The target is a cytoplasmic protein from Salmonella enterica.

Target sequence: MKIEYQDGGEKSRLIITSGFLWLRKYIRLVDEILLRVPELRAVSEGFFIVTTTVSGFTADVLRAEMIVEGMGFKVMNAEMIHNSCMEADK

Starting binder sequence: SGLADILREMIDRMIDRSLREGDNVTNDDPIDIAAEVIRERAGIEEGARRIGEILLRRLAASVNLYDAESVEETRRRLYEAAERLAAEIEAQ

Modelled complex:
């Protein structure tokens, strides 16, 4: 299971991807996020490689990231979106 | 049936790949695996990826894997779905 944080400035995303052998763990994680941070919106797609994009205000998405890390998962950053936000601020 | 055998080969390769790669789920596209099987077993080159995608989407839509407790349970459910799908297509 791979988990990526994408910083969009005011709004951010947490992207959770799983293969079909680990869907039980995957759905429990997504459910826990939405239970504990109900402000977030989740959209899922895929059929054997499934992806859930959890999005909302950056503060809420960062709360979700901390929950995910507290459950023992590693979260990766996507520097491409961060760099674009940095350049737009100039 | 021949189609059921093709579907089971796709399932076996996807399971084997998932077990080898673990968390690297983005390195292999299940559609690529399906297309390879279709090329090898059915001799179809043109449209193998499109046919593979259609078959995989229908297979996935006919099975629930969210409460499967083992790889062997997942394989069994997918095999049963493959038999049903093959019978459905061959009846058309």
């Amino acid at each position: 299971m791979k988990i990526e944080y994408q910083d969009g400035g005011e709004k951010s995303r947490l992207i959770i991807t799983s293969g079909f052998l680990w869907l039980r763990k995957y759905i429990r994680l997504v459910d826990e996020i939405l239970l504990r941070v109900p402000e977030l919106r989740a959209v899922s797609e895929g059929f054997f490689i499934v992806t859930t994009t959890v999005s909302g205000f950056t503060a809420d998405v960062l709360r979700a990231e901390m929950i995910v890390e507290g459950m023992g998962f590693k979260v990766m950053n996507a520097e491409m979106i961060h760099n674009s936000c940095m350049e737009a601020d100039k | 049936s021949g189609l059921a055998d093709i579907l089971r080969e796709m399932i076996d390769r996807m399971i084997d790949r998932s077990l080898r790669e673990g968390d690297n789920v983005t390195n292999d596209d299940p559609i690529d695996i399906a297309a390879e099987v279709i090329r090898e077993r059915a001799g179809i080159e043109e449209g193998a990826r499109r046919i593979g995608e259609i078959l995989l989407r229908r297979l996935a839509a006919s099975v629930n894997l969210y409460d499967a407790e083992s790889v062997e349970e997942t394989r069994r459910r997918l095999y049963e779905a493959a038999e049903r799908l093959a019978a459905e297509i061959e009846a058309q």

All the structures and binding outcomes here come from computation, and none has been measured.

What happens with L19N and L59N, which make two binder leucines polar? Leu19, in helix 1, rests on the target's Leu21, and Leu59, in helix 3, on its Phe48. The variant ranks far lower than the parent sequence, the best design so far. No reliable bound pose emerges, perhaps because asparagine is a poor partner for greasy side chains.

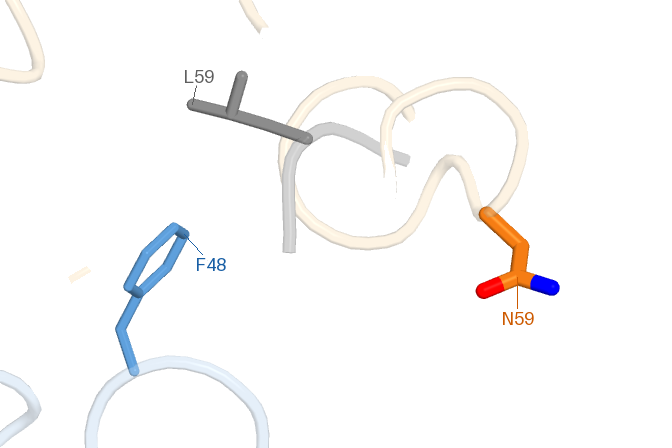
L59N beside the target's Phe48, with the variant laid onto the earlier pose, the old side chain gray, the new one orange and target residues blue. Dashes in these pictures mark polar contacts in a single prediction; only those that persist from model to model count as bonds in the text.

How do the aromatic mutations L19F and E69W fare? Leu19 touches the target's Leu21, while Glu69, in a loop, forms a salt bridge with its Arg24. The pair is predicted to impair binding severely. Phe19 finds no lasting contact, Trp69 only grazes Arg24, and the binder's Asp23 lets go of the target's Met1. Losing the charge pair is one plausible cause.

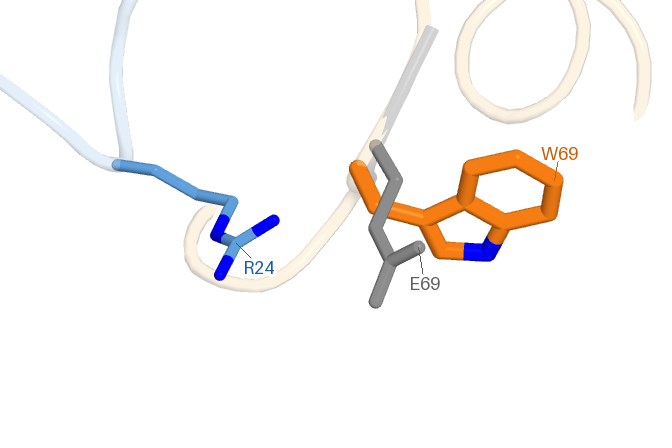
E69W next to the target's Arg24.

What does L78Y do in helix 4? Leu78 sits against the target's Phe20 and Phe48. This variant is expected to be a much weaker binder. Its pose is uncertain, and a likely explanation is that tyrosine's ring and hydroxyl do not fit here.

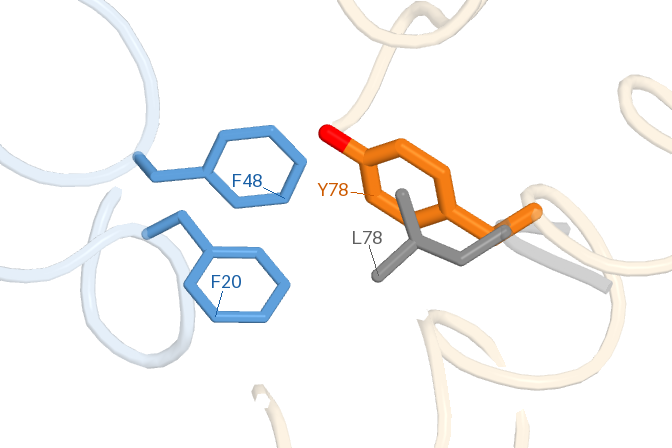
L78Y with the target's Phe20 and Phe48.

How does the loop respond to Y66W and E69R? Tyr66 lies across the target's Leu23, Tyr26 and Ile27, and Glu69 pairs with its Arg24. The change is computed to be unfavorable. Trp66 keeps only Ile27, and Arg69 brings a positive charge close to Arg24, so lost packing and repulsion may both contribute.

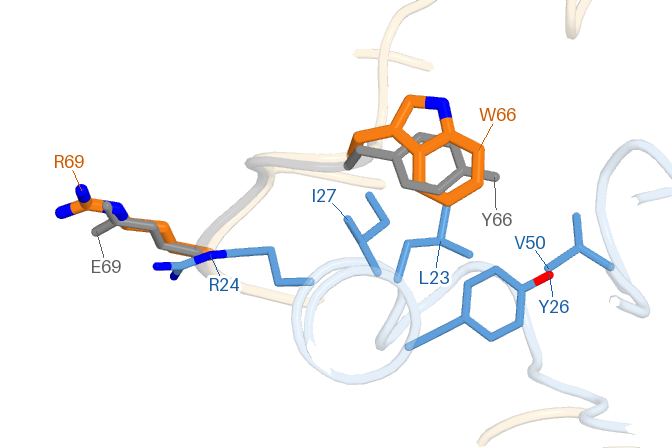
Y66W and E69R near the target's Leu23, Arg24, Tyr26 and Ile27.

What about V25P with T74I? Val25, in a loop, touches the target's Thr17 and Ser18, and Thr74, in helix 4, its Phe20 and Leu21. The variant ranks higher and becomes the parent sequence. Pro25 adds the target's Lys2 and Ile49 to the old contacts, and neighboring Thr26 also reaches Lys2. Ile74 meets the same partners as threonine, without the hydroxyl. A stiffer loop or a better hydrophobic match could explain the gain.

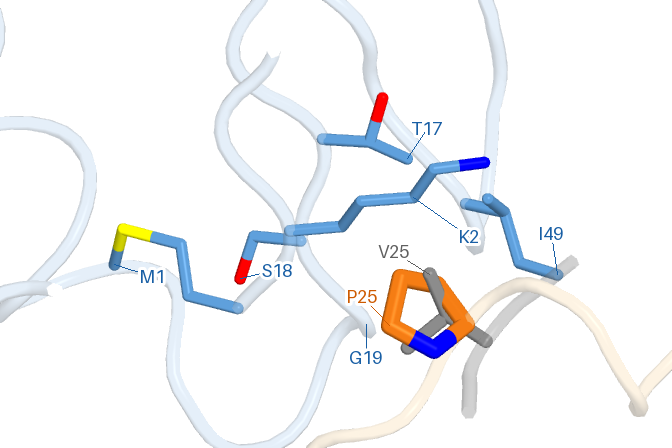
V25P among the target's Lys2, Thr17, Ser18 and Ile49.

What is the effect of L56Y? Leu56, in helix 3, nestles against the target's Phe47 and Phe48. The variant ranks far lower. Tyr56 still touches both rings, but contacts shift elsewhere: the binder's Met14 loses Phe20 and its Pro30 loses Ile49. The bulkier residue may change how the binder sits.

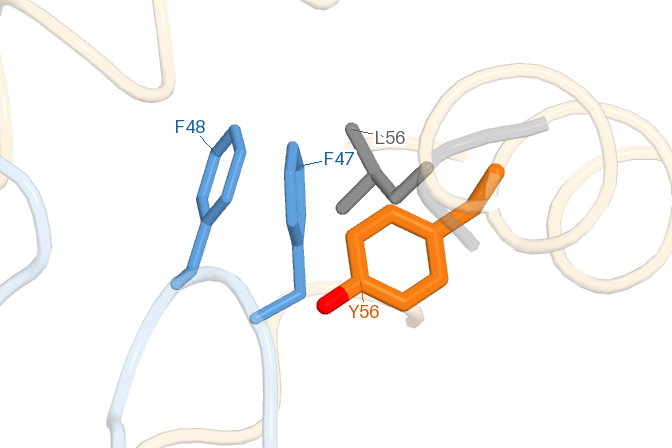
L56Y against the target's Phe47 and Phe48.

How do D28Y and L56W compare? Asp28, in helix 2, only brushes the target's Ile49, while Leu56 contacts its Phe47 and Phe48. Together they are predicted to impair binding. Tyr28 settles on Ile49, but Trp56 holds only Phe48, and the binder's Arg57 and Leu59 lose their contacts with these rings. Crowding at position 56 again seems likely.

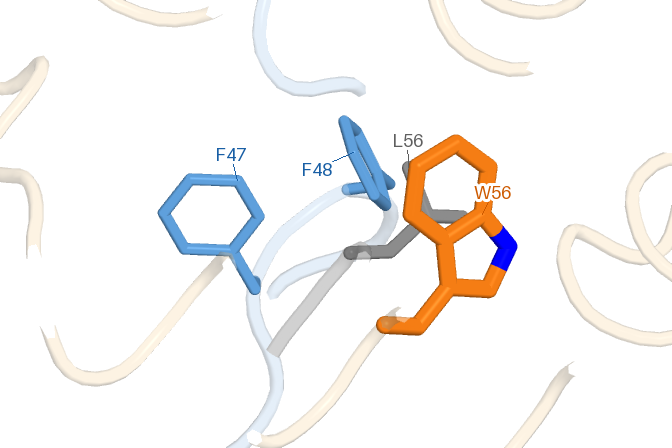
L56W beside the target's Phe47 and Phe48.

What follows from R57F and L65T? Arg57, in helix 3, leans on the target's Phe47, and Leu65, in a loop, on its Phe20 and Leu23. A much weaker binder is expected. Phe57 has no stable partner, and Thr65 merely skims Phe20, Leu23 and Phe47. Threonine may be too short and polar, though either mutation could be responsible.

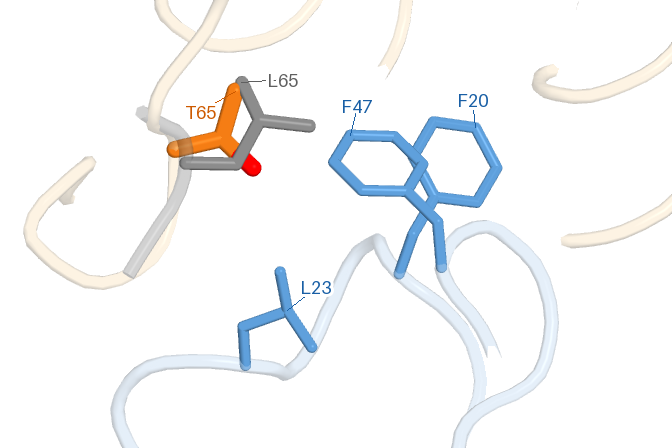
L65T near the target's Phe20, Leu23 and Phe47, with the old binder laid onto the new pose.

What does M14F change in helix 1? Met14 touches the target's Phe20 and Phe48. The mutation is computed to be strongly unfavorable. Phe14 keeps both partners, yet the binder's Pro30 comes off Ile49 and its Leu56 off Phe47, while other residues move onto Phe47. A rigid ring probably cannot fit where methionine does without displacing its neighbors.

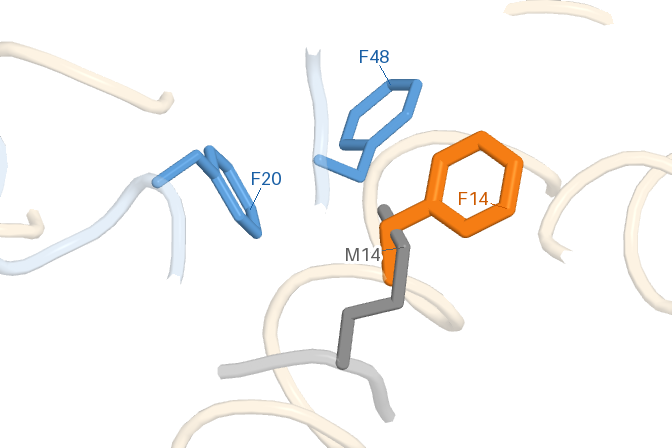
M14F with the target's Phe20 and Phe48.

How much does A60S matter? Ala60, in helix 3, lies against the target's Phe47 and Phe48. The variant ranks lower. Ser60 retains only Phe47, suggesting that even a small hydroxyl is a poor match for this nonpolar spot.

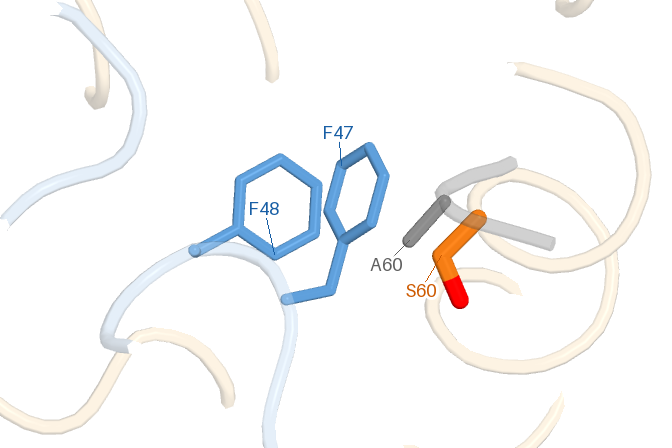
A60S next to the target's Phe47 and Phe48.

What happens with P30L in helix 2? Pro30 contacts the target's Phe48 and Ile49. The mutation is predicted to improve binding and joins the parent sequence. Leu30 has the same partners, but may fill the space better and suit the helix more than proline. The binder's Asp23 also rearranges, giving up a salt bridge to the target's Lys25 and a backbone-to-backbone bond with Met1, and gaining hydrogen bonds to Lys2 and Gly19.

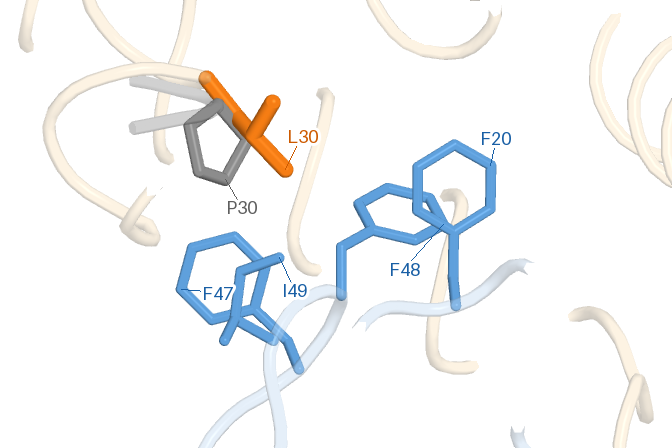
P30L among the target's Phe20, Phe47, Phe48 and Ile49.

How do L30V and R57I perform? Leu30 rests on the target's Phe48 and Ile49, and Arg57 on its Phe47. The result is expected to be a weaker binder. Ile57 keeps Phe47, whereas Val30 loses Ile49 and hardly reaches Phe47 or Phe48. Valine's shorter reach is a reasonable suspect.

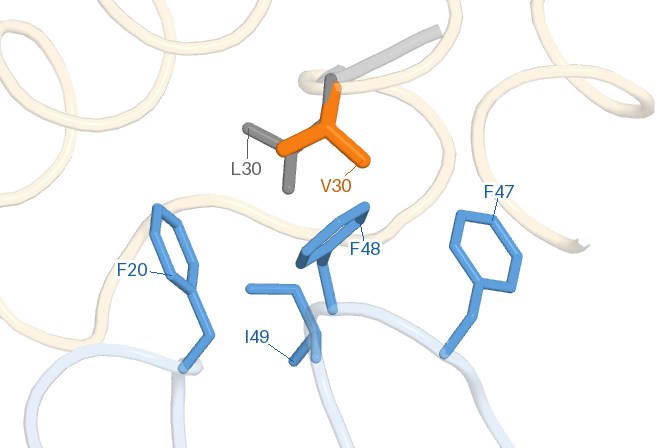
L30V near the target's Phe47, Phe48 and Ile49.

What comes of N27Y and Y66E? Asn27, in helix 2, touches the target's Phe47 and Ile49 and hydrogen-bonds to the backbone of Phe48 and Ile49. Tyr66 covers the target's Leu23, Tyr26 and Ile27. The pair ranks lower. Tyr27 keeps the packing but not the hydrogen bonds, and Glu66 gains a backbone bond to Arg24 while leaving Leu23 and Tyr26. Either loss could account for the drop.

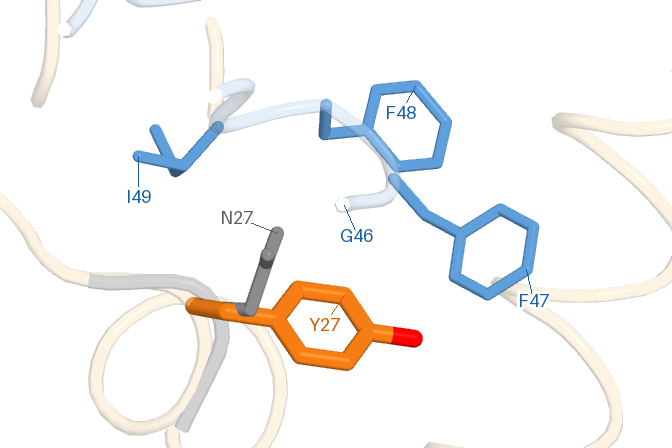
N27Y beside the target's Phe47, Phe48 and Ile49.

What about M14L with L59V? Met14 meets the target's Phe20 and Phe48, and Leu59 its Phe48. Predicted binding is essentially unchanged, so the parent sequence stays. Leu14 preserves both contacts, while Val59 is only just in reach of Phe48. Position 14 seems to accept an aliphatic replacement, and close contact at 59 looks dispensable.

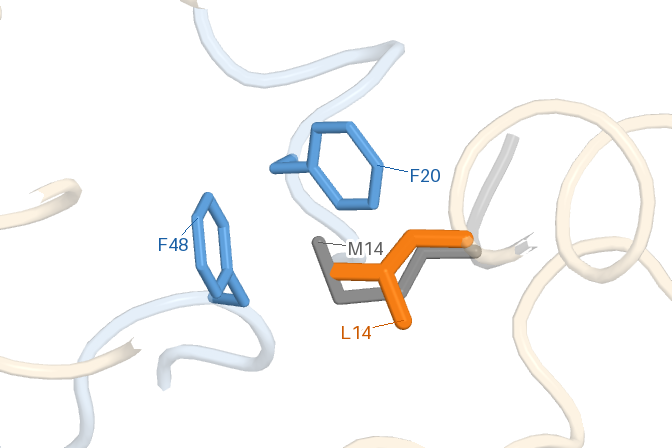
M14L against the target's Phe20 and Phe48.

How does the binder take L19Y and L78A? Leu19 touches the target's Leu21, and Leu78 its Phe20 and Phe48. The combination is computed to be unfavorable. Tyr19 makes only glancing contact with Leu21, and Ala78 has no consistent partner. Thinner hydrophobic packing may be the cause, but the two effects cannot be separated.

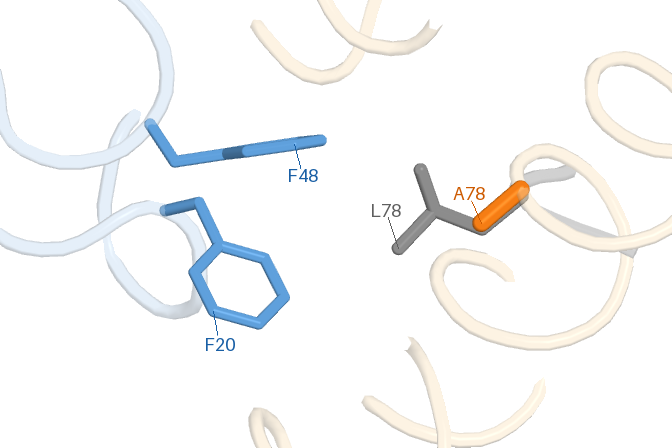
L78A with the target's Phe20 and Phe48.

What does I74V do? Ile74 sits on the target's Phe20 and Leu21. The variant ranks about level with the parent sequence and is not kept. Val74 holds both contacts, and the binder's Val71 now reaches Leu21, so isoleucine's extra carbon appears unnecessary.

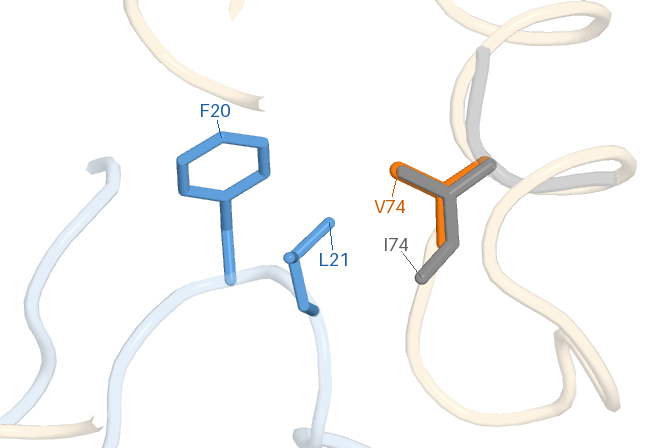
I74V beside the target's Phe20 and Leu21.

What is the effect of P25W? In the current parent sequence, Pro25 only lightly touches the target's Ile49. The mutation is predicted to impair binding. Trp25 gains contact with the target's Phe20, so contacts alone do not explain the result. Proline may matter more for shaping the loop.

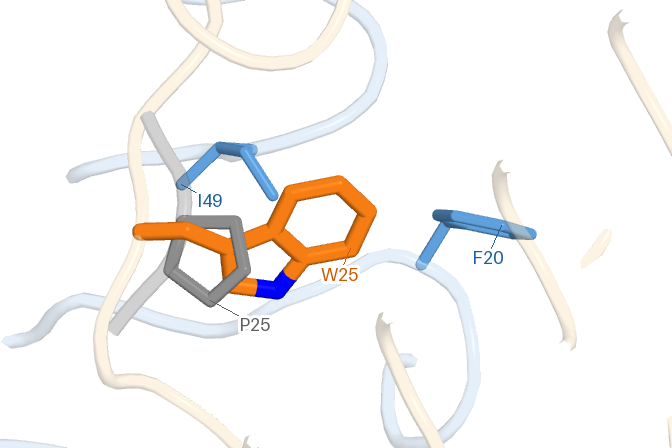
P25W near the target's Phe20 and Ile49.

Where do I15D and L30I lead? Ile15, in helix 1, presses on the target's Phe20, and Leu30 on its Phe48 and Ile49. The variant ranks far lower. Asp15 scarcely touches Phe20 and Leu21, Ile30 keeps only Ile49, and the binder's Asp23 loses its hydrogen bond to Lys2. A charge beside this greasy patch is probably costly, and isoleucine's branching may also fit poorly.

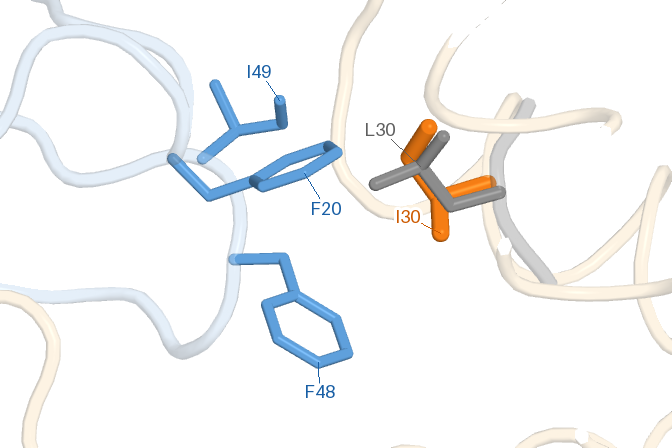
L30I among the target's Phe20, Phe48 and Ile49.

How does L78T fare? Leu78 contacts the target's Phe20 and Phe48. The mutation is computed to be roughly neutral and is not adopted. Thr78 has no persistent contact with the target, which suggests that too much bulk here matters more than lost packing.

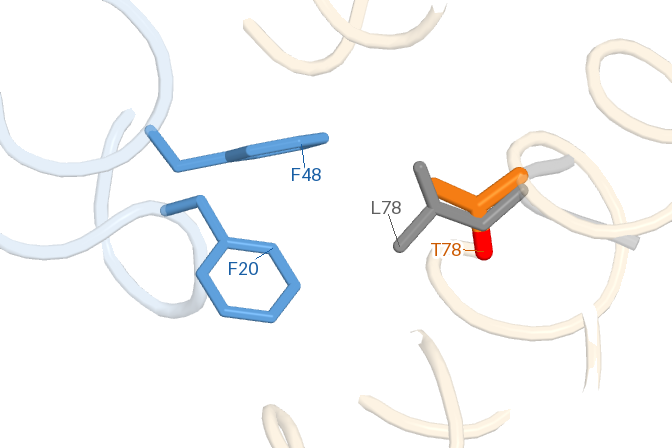
L78T with the target's Phe20 and Phe48.

The best design overall carries V25P, P30L and T74I. It ranks far higher than the starting binder, and its interface is predicted with confidence.

Final binder sequence: SGLADILREMIDRMIDRSLREGDNPTNDDLIDIAAEVIRERAGIEEGARRIGEILLRRLAASVNLYDAESVEEIRRRLYEAAERLAAEIEAQ

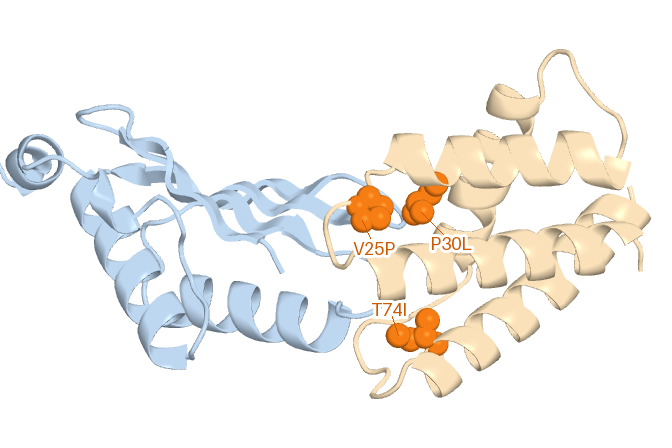
The final complex, with the target pale blue, the binder pale orange and the side chains that differ from the start as orange spheres.

For this target, the predictions favor covering the hydrophobic patch of Phe20, Leu21, Phe47, Phe48 and Ile49 with nonpolar, nonaromatic side chains. On the binder, that means methionine or leucine at 14, leucine at 30 and 56, alanine at 60, and isoleucine or valine at 74. Ile15, Leu19 and Leu65 also look worth keeping, although they were changed only in pairs. Positions 59 and 78 tolerate the smaller valine and threonine, respectively.

Around that patch, the favored binder has proline at 25, Asp23 and Asn27 hydrogen-bonding to the target's backbone, Tyr66 spread over the target's Leu23, Tyr26 and Ile27, and Glu69 paired with its Arg24. The predictions argue most clearly against aromatic rings at 14, 25, 56 and 78 and a hydroxyl at 60. Paired mutations also caution against a charge at 15, valine or isoleucine at 30, and a positive residue facing Arg24.